Client: What is the target?

Consultant: The heme-degrading monooxygenase HmoA from Thermosporothrix, possibly just one domain of it. The site combines an exposed strand edge, hydrophobic side chains and helices rich in lysine, arginine and histidine. All structures and binding effects here are computed predictions, not laboratory measurements.

Client: The target sequence is MFIMQASFEVARQFEDRMQAKYRKDREAIKEAEGNIAYECWRREHDTTVEYVFVSKWEQEADFKKWISRDAHKQEHREQIQRRRAGEDDGFSVKKVLHSFELFV

My 79-residue starting minibinder is MSEAERQLEELREENRPFREFVPLLDLFSFPGGKASVVVVQNGNTRSFSPEQVRELQDELEEIYEEEDRLEELIRRERQ

Predicted structure:
């Protein structure tokens, strides 16, 4: 069992974007082969909010298919197009990713 | 198999590890976003500044653009 813990820390004004990501990914992951579990944890800091997405997979290869899926490719290309067009809304995120294996 | 088909296959296979890694650094569909990313996996820690994240994202986009070019050539060859 492969486990990914992905932490996203953002300014409070961007919290709704993290909630929208959760709602979208929660639905999309239901169709992901090899997904065992998916959940989202939230905590507040003084000026920021942290969202932690925890996903559990039968194999690491299943997770790799998930992160390289066509929907992510589309999101990446849209982000690049917007950046090249000069869009900047001040969004900033600190991401920390930890992977784990189940100890049995 | 045509030359374009062979080149597309080679491009996809050569870049598979890169295509499986760079999405870990993605900022979703947020315009102008900046991310610092730390990846901790198998006892290793890798840190990426916002500038490094953008560079890797740009490299991935260049690969996607070349795939688009090859796919268009293949479509024209099959007419």
């Amino acid at each position: 069992m492969f486990i990914m813990q992905a932490s996203f820390e953002v300014a409070r004004q961007f919290e709704d974007r993290m909630q929208a990501k959760y709602r979208k990914d929660r639905e999309a992951i239901k169709e992901a082969e090899g997904n065992i579990a998916y959940e989202c944890w939230r905590r507040e800091h003084d000026t920021t909010v942290e969202y932690v997405f925890v996903s559990k997979w039968e194999q690491e290869a299943d997770f790799k298919k998930w992160i390289s899926r066509d929907a992510h490719k589309q999101e990446h290309r849209e982000q690049i197009q917007r950046r090249r067009a000069g869009e900047d809304d001040g969004f900033s995120v600190k991401k920390v990713l930890h992977s784990f294996e189940l100890f049995v | 198999m045509s030359e374009a088909e062979r080149q597309l296959e080679e491009l996809r296979e050569e870049n598979r590890p890169f295509r499986e890694f760079v999405p870990l650094l993605d900022l979703f569909s947020f315009p102008g976003g900046k991310a610092s990313v730390v990846v901790v996996q198998n006892g290793n820690t890798r840190s990426f500044s916002p500038e490094q994240v953008r560079e890797l994202q740009d490299e991935l986009e260049e690969i996607y653009e070349e795939e688009d070019r090859l796919e268009e050539l293949i479509r024209r060859e099959r007419q």

The residues I swap are the binder's, and their partners are the target's. First, Leu27 grazes Phe91, Gln41 hydrogen-bonds to Glu60, and Glu61 pairs with Arg77. Does swapping Leu27 to Ala, Gln41 to Met and Glu61 to Ala loosen the hold?

Consultant: No, the predicted hold is firmer, and this mutant becomes the running best. Ala61 gives up the salt bridge, but Met41 reaches the target's Phe2 and Met4. That hydrophobic packing may help, though no swap is tested alone.

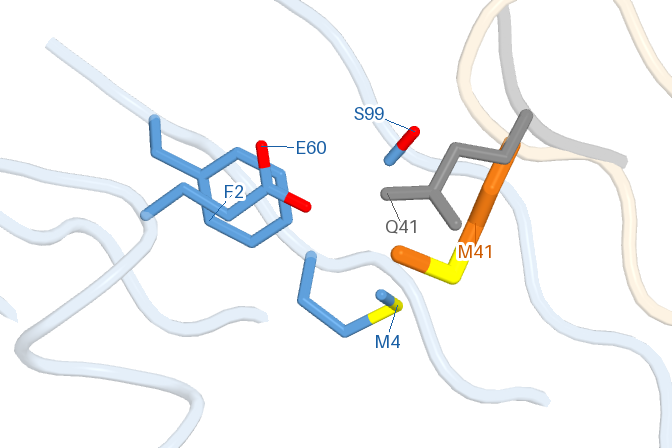
Gln41 to Met near target Phe2, Met4, Glu60 and Ser99, with the old side chain gray, the new orange and target residues blue. In every panel, a dashed line is a polar contact in that particular model; the text counts only contacts that most of the models share.

Client: Asp26 hydrogen-bonds to His76, while strand residues Val37 and Val38 pack on Lys95 and Val96. Is Asp26 to Glu, Val37 to Leu and Val38 to Gln a stronger or weaker candidate?

Consultant: Much weaker, the prediction suggests. The backbone pairing survives and Leu37 adds contact with Leu97. Perhaps the strand prefers beta-branched valines.

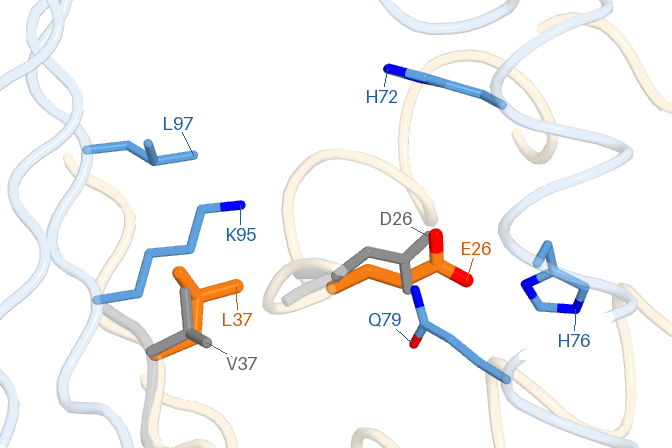
Asp26 to Glu and Val37 to Leu near target His76, Lys95 and Leu97.

Client: Lys34 pairs backbones with Phe91 and Val93, Val37 touches Lys95, and Glu65 bridges to Arg84. With Lys34 to Gln, Val37 to Leu and Glu65 to Leu, should we expect improvement?

Consultant: No, expect a steep decline. Gln34 keeps the pairing, but Leu65 has no steady partner. The lost salt bridge may matter, and Leu37 is again a suspect.

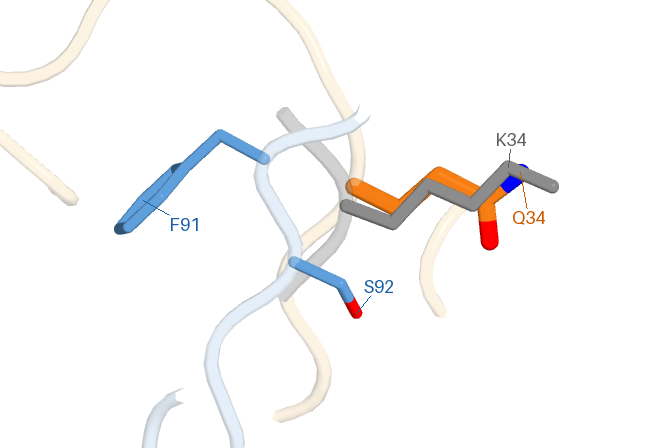
Lys34 to Gln near target Phe91 and Ser92.

Client: In the loop, Ala27 grazes Phe91 and Phe30 packs on Arg17 and Phe91. Asp58 pairs with Arg83. What's the likely effect of Ala27 to Asp, Phe30 to Asp and Asp58 to Pro?

Consultant: Likely a large loss in binding. Asp30 pairs with Arg17 but trades aromatic packing for a place near negative Asp89. Pro58 loses its salt bridge and may distort the second helix.

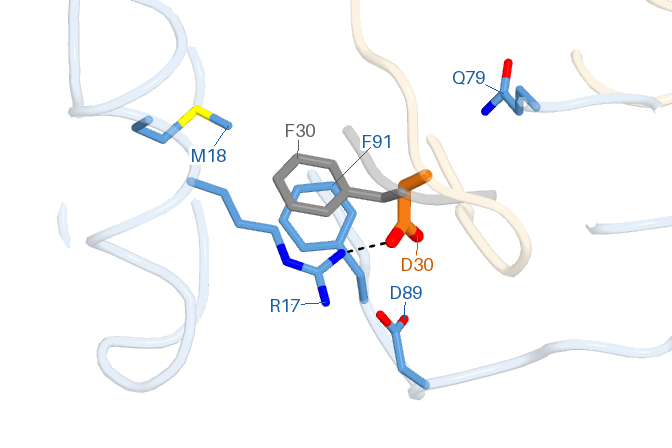
Phe30 to Asp near target Arg17, Asp89 and Phe91.

Client: Pro23 rests on Ile67, Met41 on Phe2 and Met4, and Gln57 contacts His76 and Arg83. Does Pro23 to Leu, Met41 to Gln and Gln57 to Glu weaken the grip?

Consultant: No, the modelled grip tightens, making this the running best. Leu23 packs on Ser68, His72, Lys73 and His76, Glu57 forms a salt bridge with Arg83, and Gln41 regains Glu60. Broader packing and matched charge plausibly contribute, and Met41 appears dispensable.

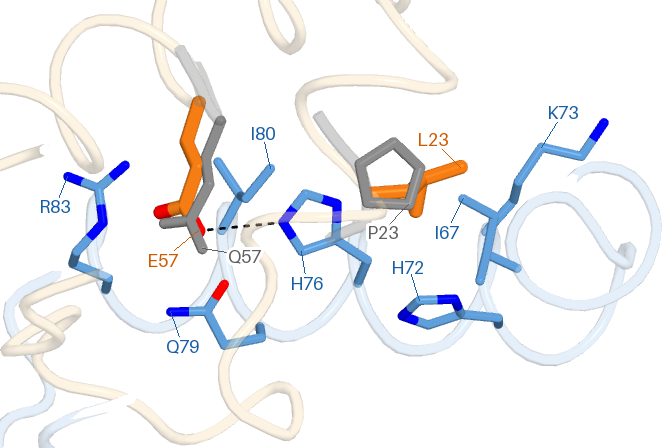
Gln57 to Glu and Pro23 to Leu near target His72, His76 and Arg83.

Client: Glu20 brushes Lys64, Arg54 lies against Arg83, and Asp68 pairs with Arg77. Would Glu20 to Asn, Arg54 to Glu and Asp68 to Phe be stronger or weaker?

Consultant: Far weaker, by prediction. Glu54 removes a like-charge approach but forms no salt bridge, and Phe68 replaces one with packing. The target's basic helix may prefer an acid there.

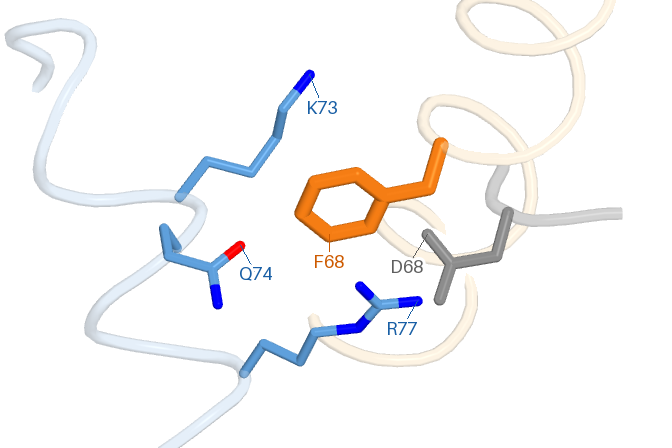
Asp68 to Phe near target Lys73 and Arg77.

Client: Leu24 packs on Phe63, Ile67 and Leu97, Leu25 grazes Lys95, and Val38 lies on Val96. Should Leu24 to Phe, Leu25 to Gln and Val38 to Tyr improve things?

Consultant: No, expect a sharp decline. The binder cannot be placed reliably, so crowding by the aromatic rings is only a guess.

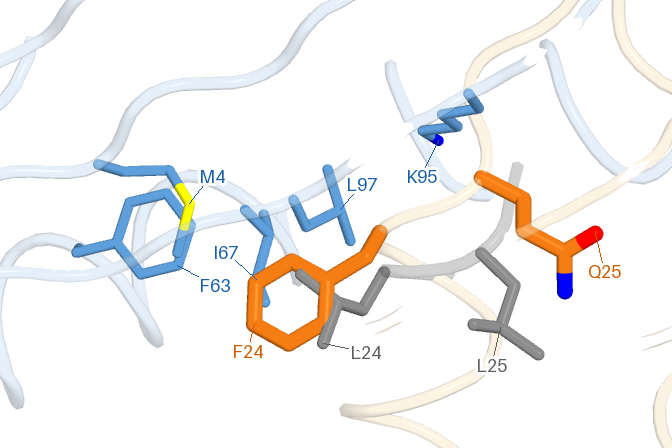
Leu24 to Phe and Leu25 to Gln near target Phe63, Ile67 and Leu97.

Client: Glu20 and Leu25 make only glancing contact, while Leu23 spans Ser68 to His76. What might Glu20 to Arg, Leu23 to Met and Leu25 to Ala do?

Consultant: Likely cause a large loss. Met23 keeps only His72 and Lys73, suggesting a poorer fit, and Arg20 brings positive charge toward Lys64.

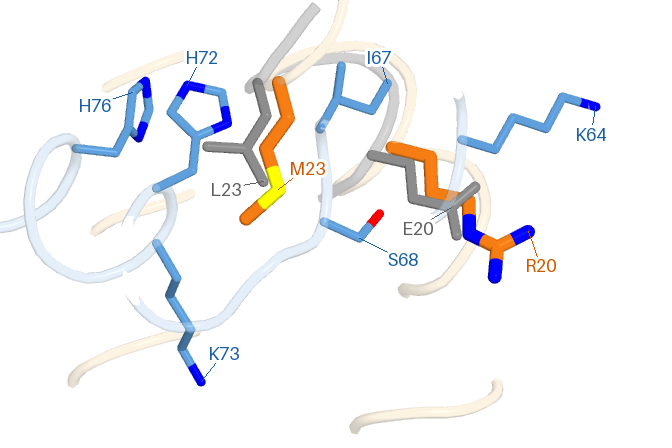
Leu23 to Met and Glu20 to Arg near target Lys64, His72 and Lys73.

Client: Leu23 and Asp26 both contact His72 and His76, and Phe30 touches Arg17 and Phe91. Does Leu23 to Arg, Asp26 to Glu and Phe30 to Leu reduce the hold?

Consultant: Yes, the predicted hold drops sharply. Glu26 bonds to His76 and Leu30 still packs. Arginine may suit this basic surface poorly, or the missing ring may matter.

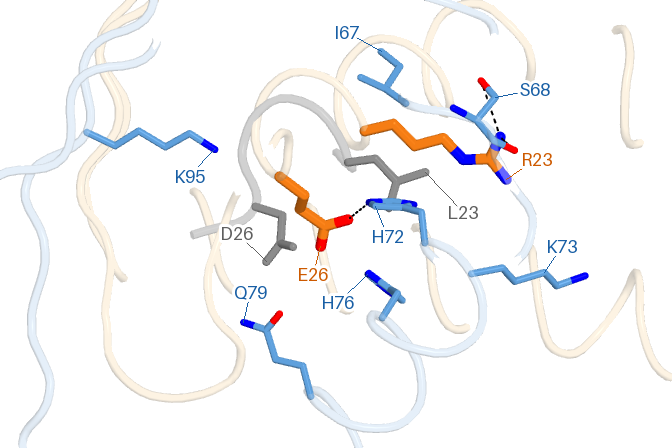
Leu23 to Arg and Asp26 to Glu near target Ile67, His72 and His76.

Client: Asp26 bonds to His72, Phe30 rests on Phe91, and Ala61 on Arg84. Is Asp26 to Asn, Phe30 to Met and Ala61 to Val stronger or weaker?

Consultant: Much weaker in the model. Asn26 keeps His72, Met30 reaches Phe8, and Val61 meets Ile80. The contacts explain little, though the binder's Glu65 loses its bridge to Arg84.

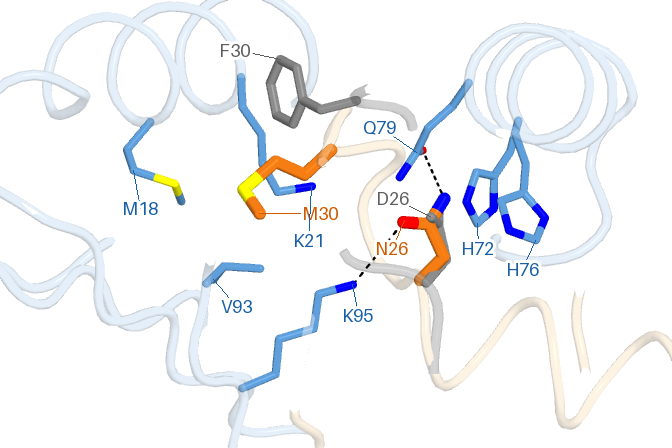
Phe30 to Met and Asp26 to Asn near target Met18, Lys21 and His72, with the old binder overlaid on the new pose.

Client: Leu24 sits against Phe63, Ile67 and Leu97, Leu25 skims Lys95, and Gln41 bonds to Glu60 and Ser99. Should we expect gains from Leu24 to Phe, Leu25 to Tyr and Gln41 to Leu?

Consultant: No, expect a large decline. Phe24 loses Leu97, and Leu41 cannot make glutamine's side-chain hydrogen bonds. The hydrophobic patch may fit leucine better than a ring.

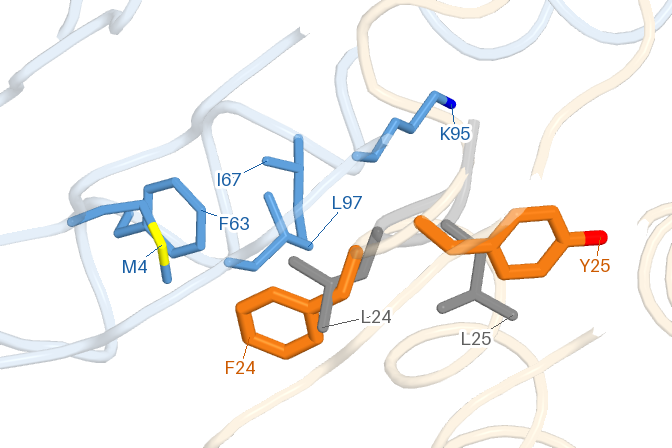
Leu24 to Phe and Leu25 to Tyr near target Phe63, Lys95 and Leu97.

Client: Leu24 covers that patch, Glu57 pairs with Arg83, and Ala61 touches Arg84. What's the likely effect of Leu24 to Arg, Glu57 to Leu and Ala61 to Gly?

Consultant: Likely a heavy loss. Arg24 leaves the patch for the target's Glu60, Leu57 forfeits its salt bridge, and glycine may loosen the helix.

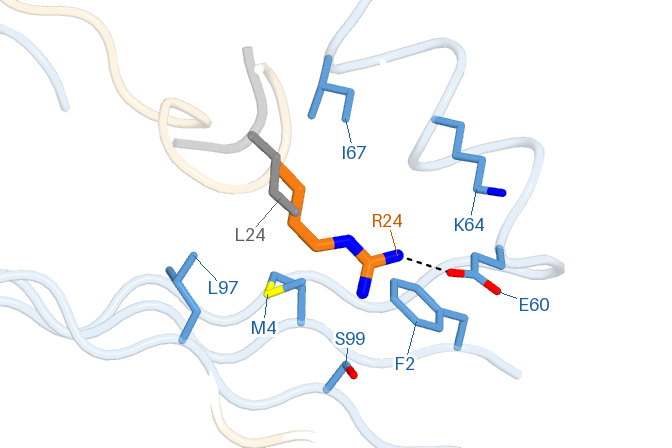
Leu24 to Arg near target Glu60, Ile67 and Leu97.

Client: Ala35 grazes Val93, Leu60 grazes His76, and Glu65 pairs with Arg84. Does Ala35 to Tyr, Leu60 to Lys and Glu65 to Trp loosen the hold?

Consultant: Yes, greatly, according to the prediction. The new side chains pack on Val93, Glu75 and Arg83 respectively, but the binder shifts and its Leu23 loses both histidines. Added bulk may be responsible.

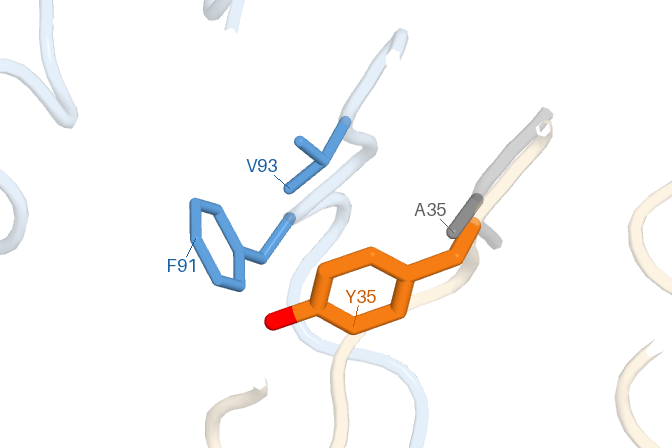
Ala35 to Tyr near target Phe91 and Val93.

Client: Asp26 contacts His72, His76 and Lys95, Ser29 meets Glu75 and Gln79, and Ala61 touches Arg84. Would Asp26 to Glu, Ser29 to Asp and Ala61 to Glu be stronger or weaker?

Consultant: Stronger, the model suggests, and this becomes the running best. Asp29 pairs with Lys95, Glu61 regains Arg77, and Glu26 bonds to His76. Charge matching plausibly helps, but Glu26 also appears in weaker mutants and removing Glu61 accompanied an earlier gain, so context matters.

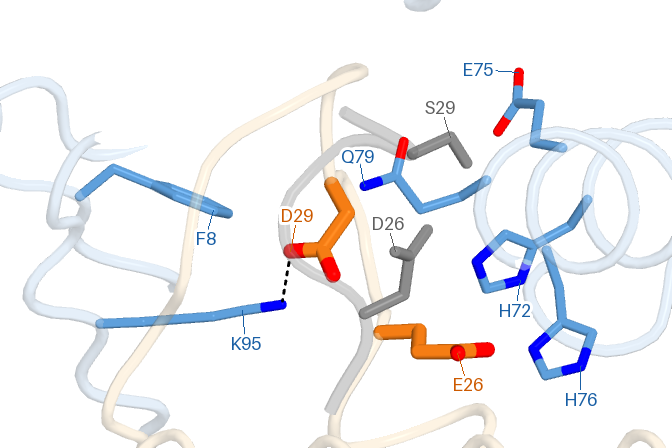
Asp26 to Glu and Ser29 to Asp near target His72, His76 and Lys95.

Client: Phe28 now packs on Phe8, Tyr38 and Trp66, while Val37 and Val38 line Lys95 to Leu97. Should Phe28 to Leu, Val37 to Trp and Val38 to Gln improve binding?

Consultant: No, expect a steep decline. The binder moves, Leu28 loses the target's Tyr38 and Trp66, and Gln38 loses its backbone pairing. Either loss could be costly.

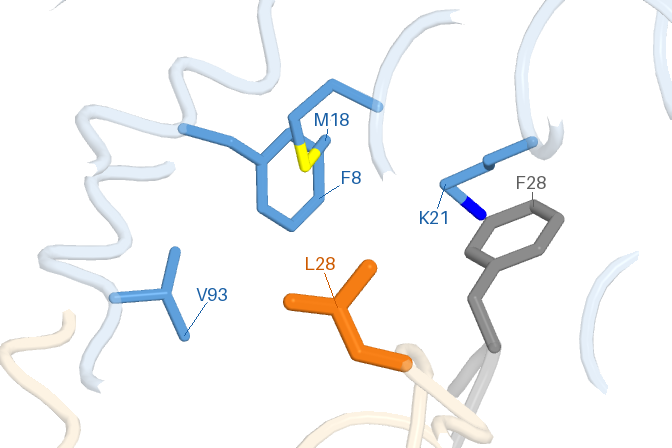
Phe28 to Leu near target Phe8 and Lys21, with the old binder overlaid on the new pose.

Client: Leu23 touches Ile67, Ser68 and His72, Asp29 pairs with Lys95, and Leu60 packs on His76. What might Leu23 to Ile, Asp29 to Trp and Leu60 to Ala do?

Consultant: Likely weaken binding greatly. Ile23 and Ala60 lose their histidine contacts. Trp29 trades the salt bridge for packing on Phe8 and Lys21, perhaps displacing the binder's Phe28 from Trp66.

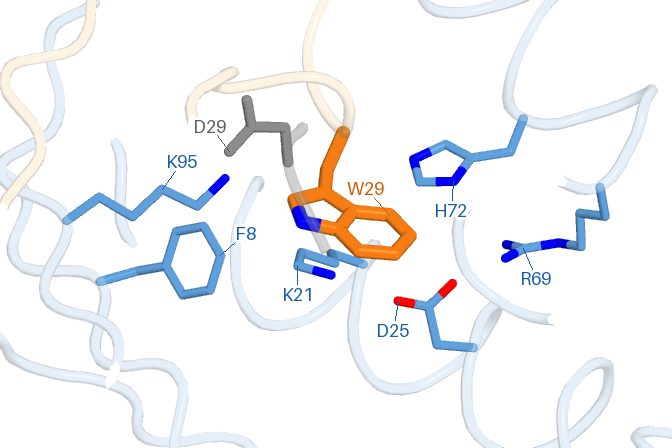
Asp29 to Trp near target Phe8, Lys21 and Lys95.

Client: Val37 packs on Lys95 and Leu97, Val38 on Val96, and Arg54 pairs with Asp88. Does Val37 to Glu, Val38 to Glu and Arg54 to Ala reduce the hold?

Consultant: Yes, the computed hold is far weaker. Glu37 pairs with Lys95 but loses Leu97, and Ala54 loses Asp88. Acids probably suit this partly hydrophobic strand poorly.

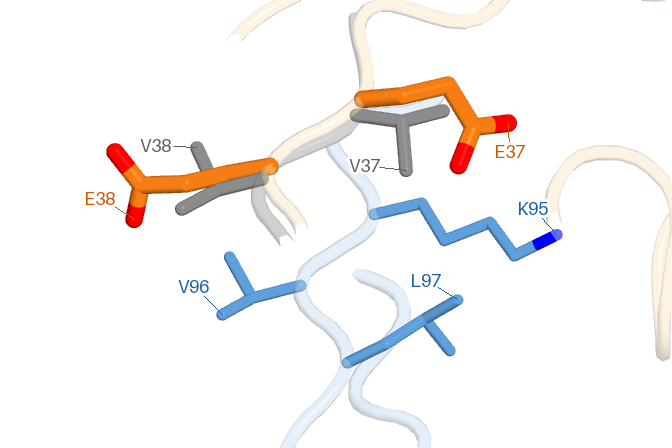
Val38 to Glu and Val37 to Glu near target Lys95, Val96 and Leu97.

Client: Val37 touches Leu97, Val40 pairs backbones with Leu97 and Ser99, and Glu57 bridges to Arg83. Is Val37 to Glu, Val40 to Tyr and Glu57 to Val stronger or weaker?

Consultant: Far weaker, as modelled. Glu37 now meets Lys94 and Tyr40 loses its backbone bonds, suggesting the strand slips out of register. Val57 also drops the salt bridge.

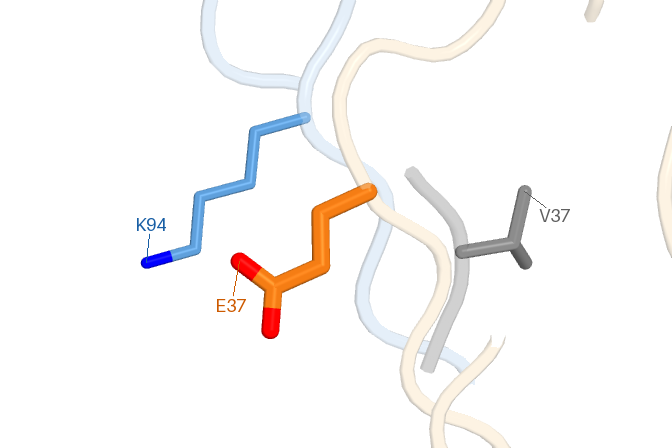
Val37 to Glu near target Lys94, with the old binder overlaid on the new pose.

Client: Leu23 touches Ile67, Ser68 and His72, Phe28 sits among aromatics, and Glu65 pairs with Arg84. Should we expect improvement from Leu23 to Ile, Phe28 to Leu and Glu65 to Gln?

Consultant: No, expect a large decline. Ile23 keeps its partners, but Leu28 leaves the aromatic cluster for His72 and Gln65 loses the salt bridge. Those losses seem likelier causes.

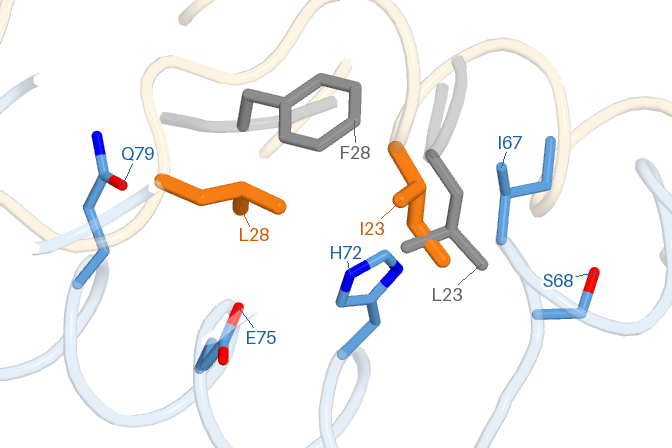
Phe28 to Leu and Leu23 to Ile near target Ile67 and His72, with the old binder overlaid on the new pose.

Client: Which design is best overall?

Consultant: The one carrying Pro23 to Leu, Asp26 to Glu, Leu27 to Ala, Ser29 to Asp and Gln57 to Glu, with Gln41 and Glu61 restored. It is predicted to bind far better than the start, with a confidently modelled interface.

Its sequence is MSEAERQLEELREENRPFREFVLLLEAFDFPGGKASVVVVQNGNTRSFSPEQVRELEDELEEIYEEEDRLEELIRRERQ

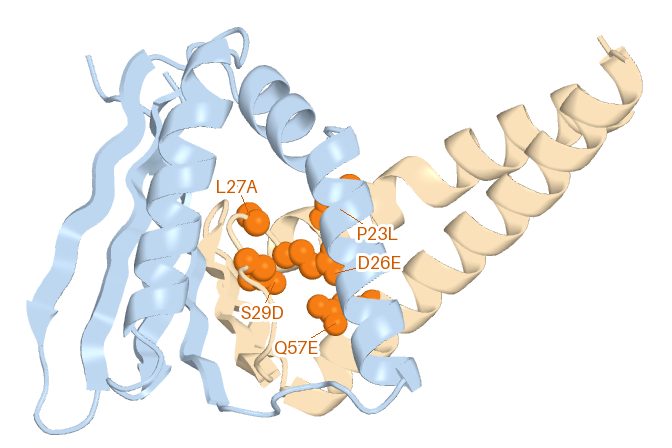
The final complex, with the target pale blue, the binder pale orange and side chains differing from the start as orange spheres.

Client: What does this target want from a binder?

Consultant: Since swaps come in groups, individual preferences are inferences. The predictions favor a binder strand, residues 34 to 40, paired with the target's Phe91 to Ser99, with valines at 37, 38 and 40. They favor leucines at 23 and 24 against the target's Ile67 and Phe63, and phenylalanines at 28 and 30 among its aromatics.

They also favor binder acids at 29, 57, 58, 61, 65 and 68, facing the target's Lys95, Arg77, Arg83 and Arg84, and a hydrogen-bonding acid at 26 by its histidines. They disfavor bulky or charged replacements for the strand valines, arginine at 23 or 24, losing either phenylalanine ring, and trading salt bridges for large hydrophobic side chains.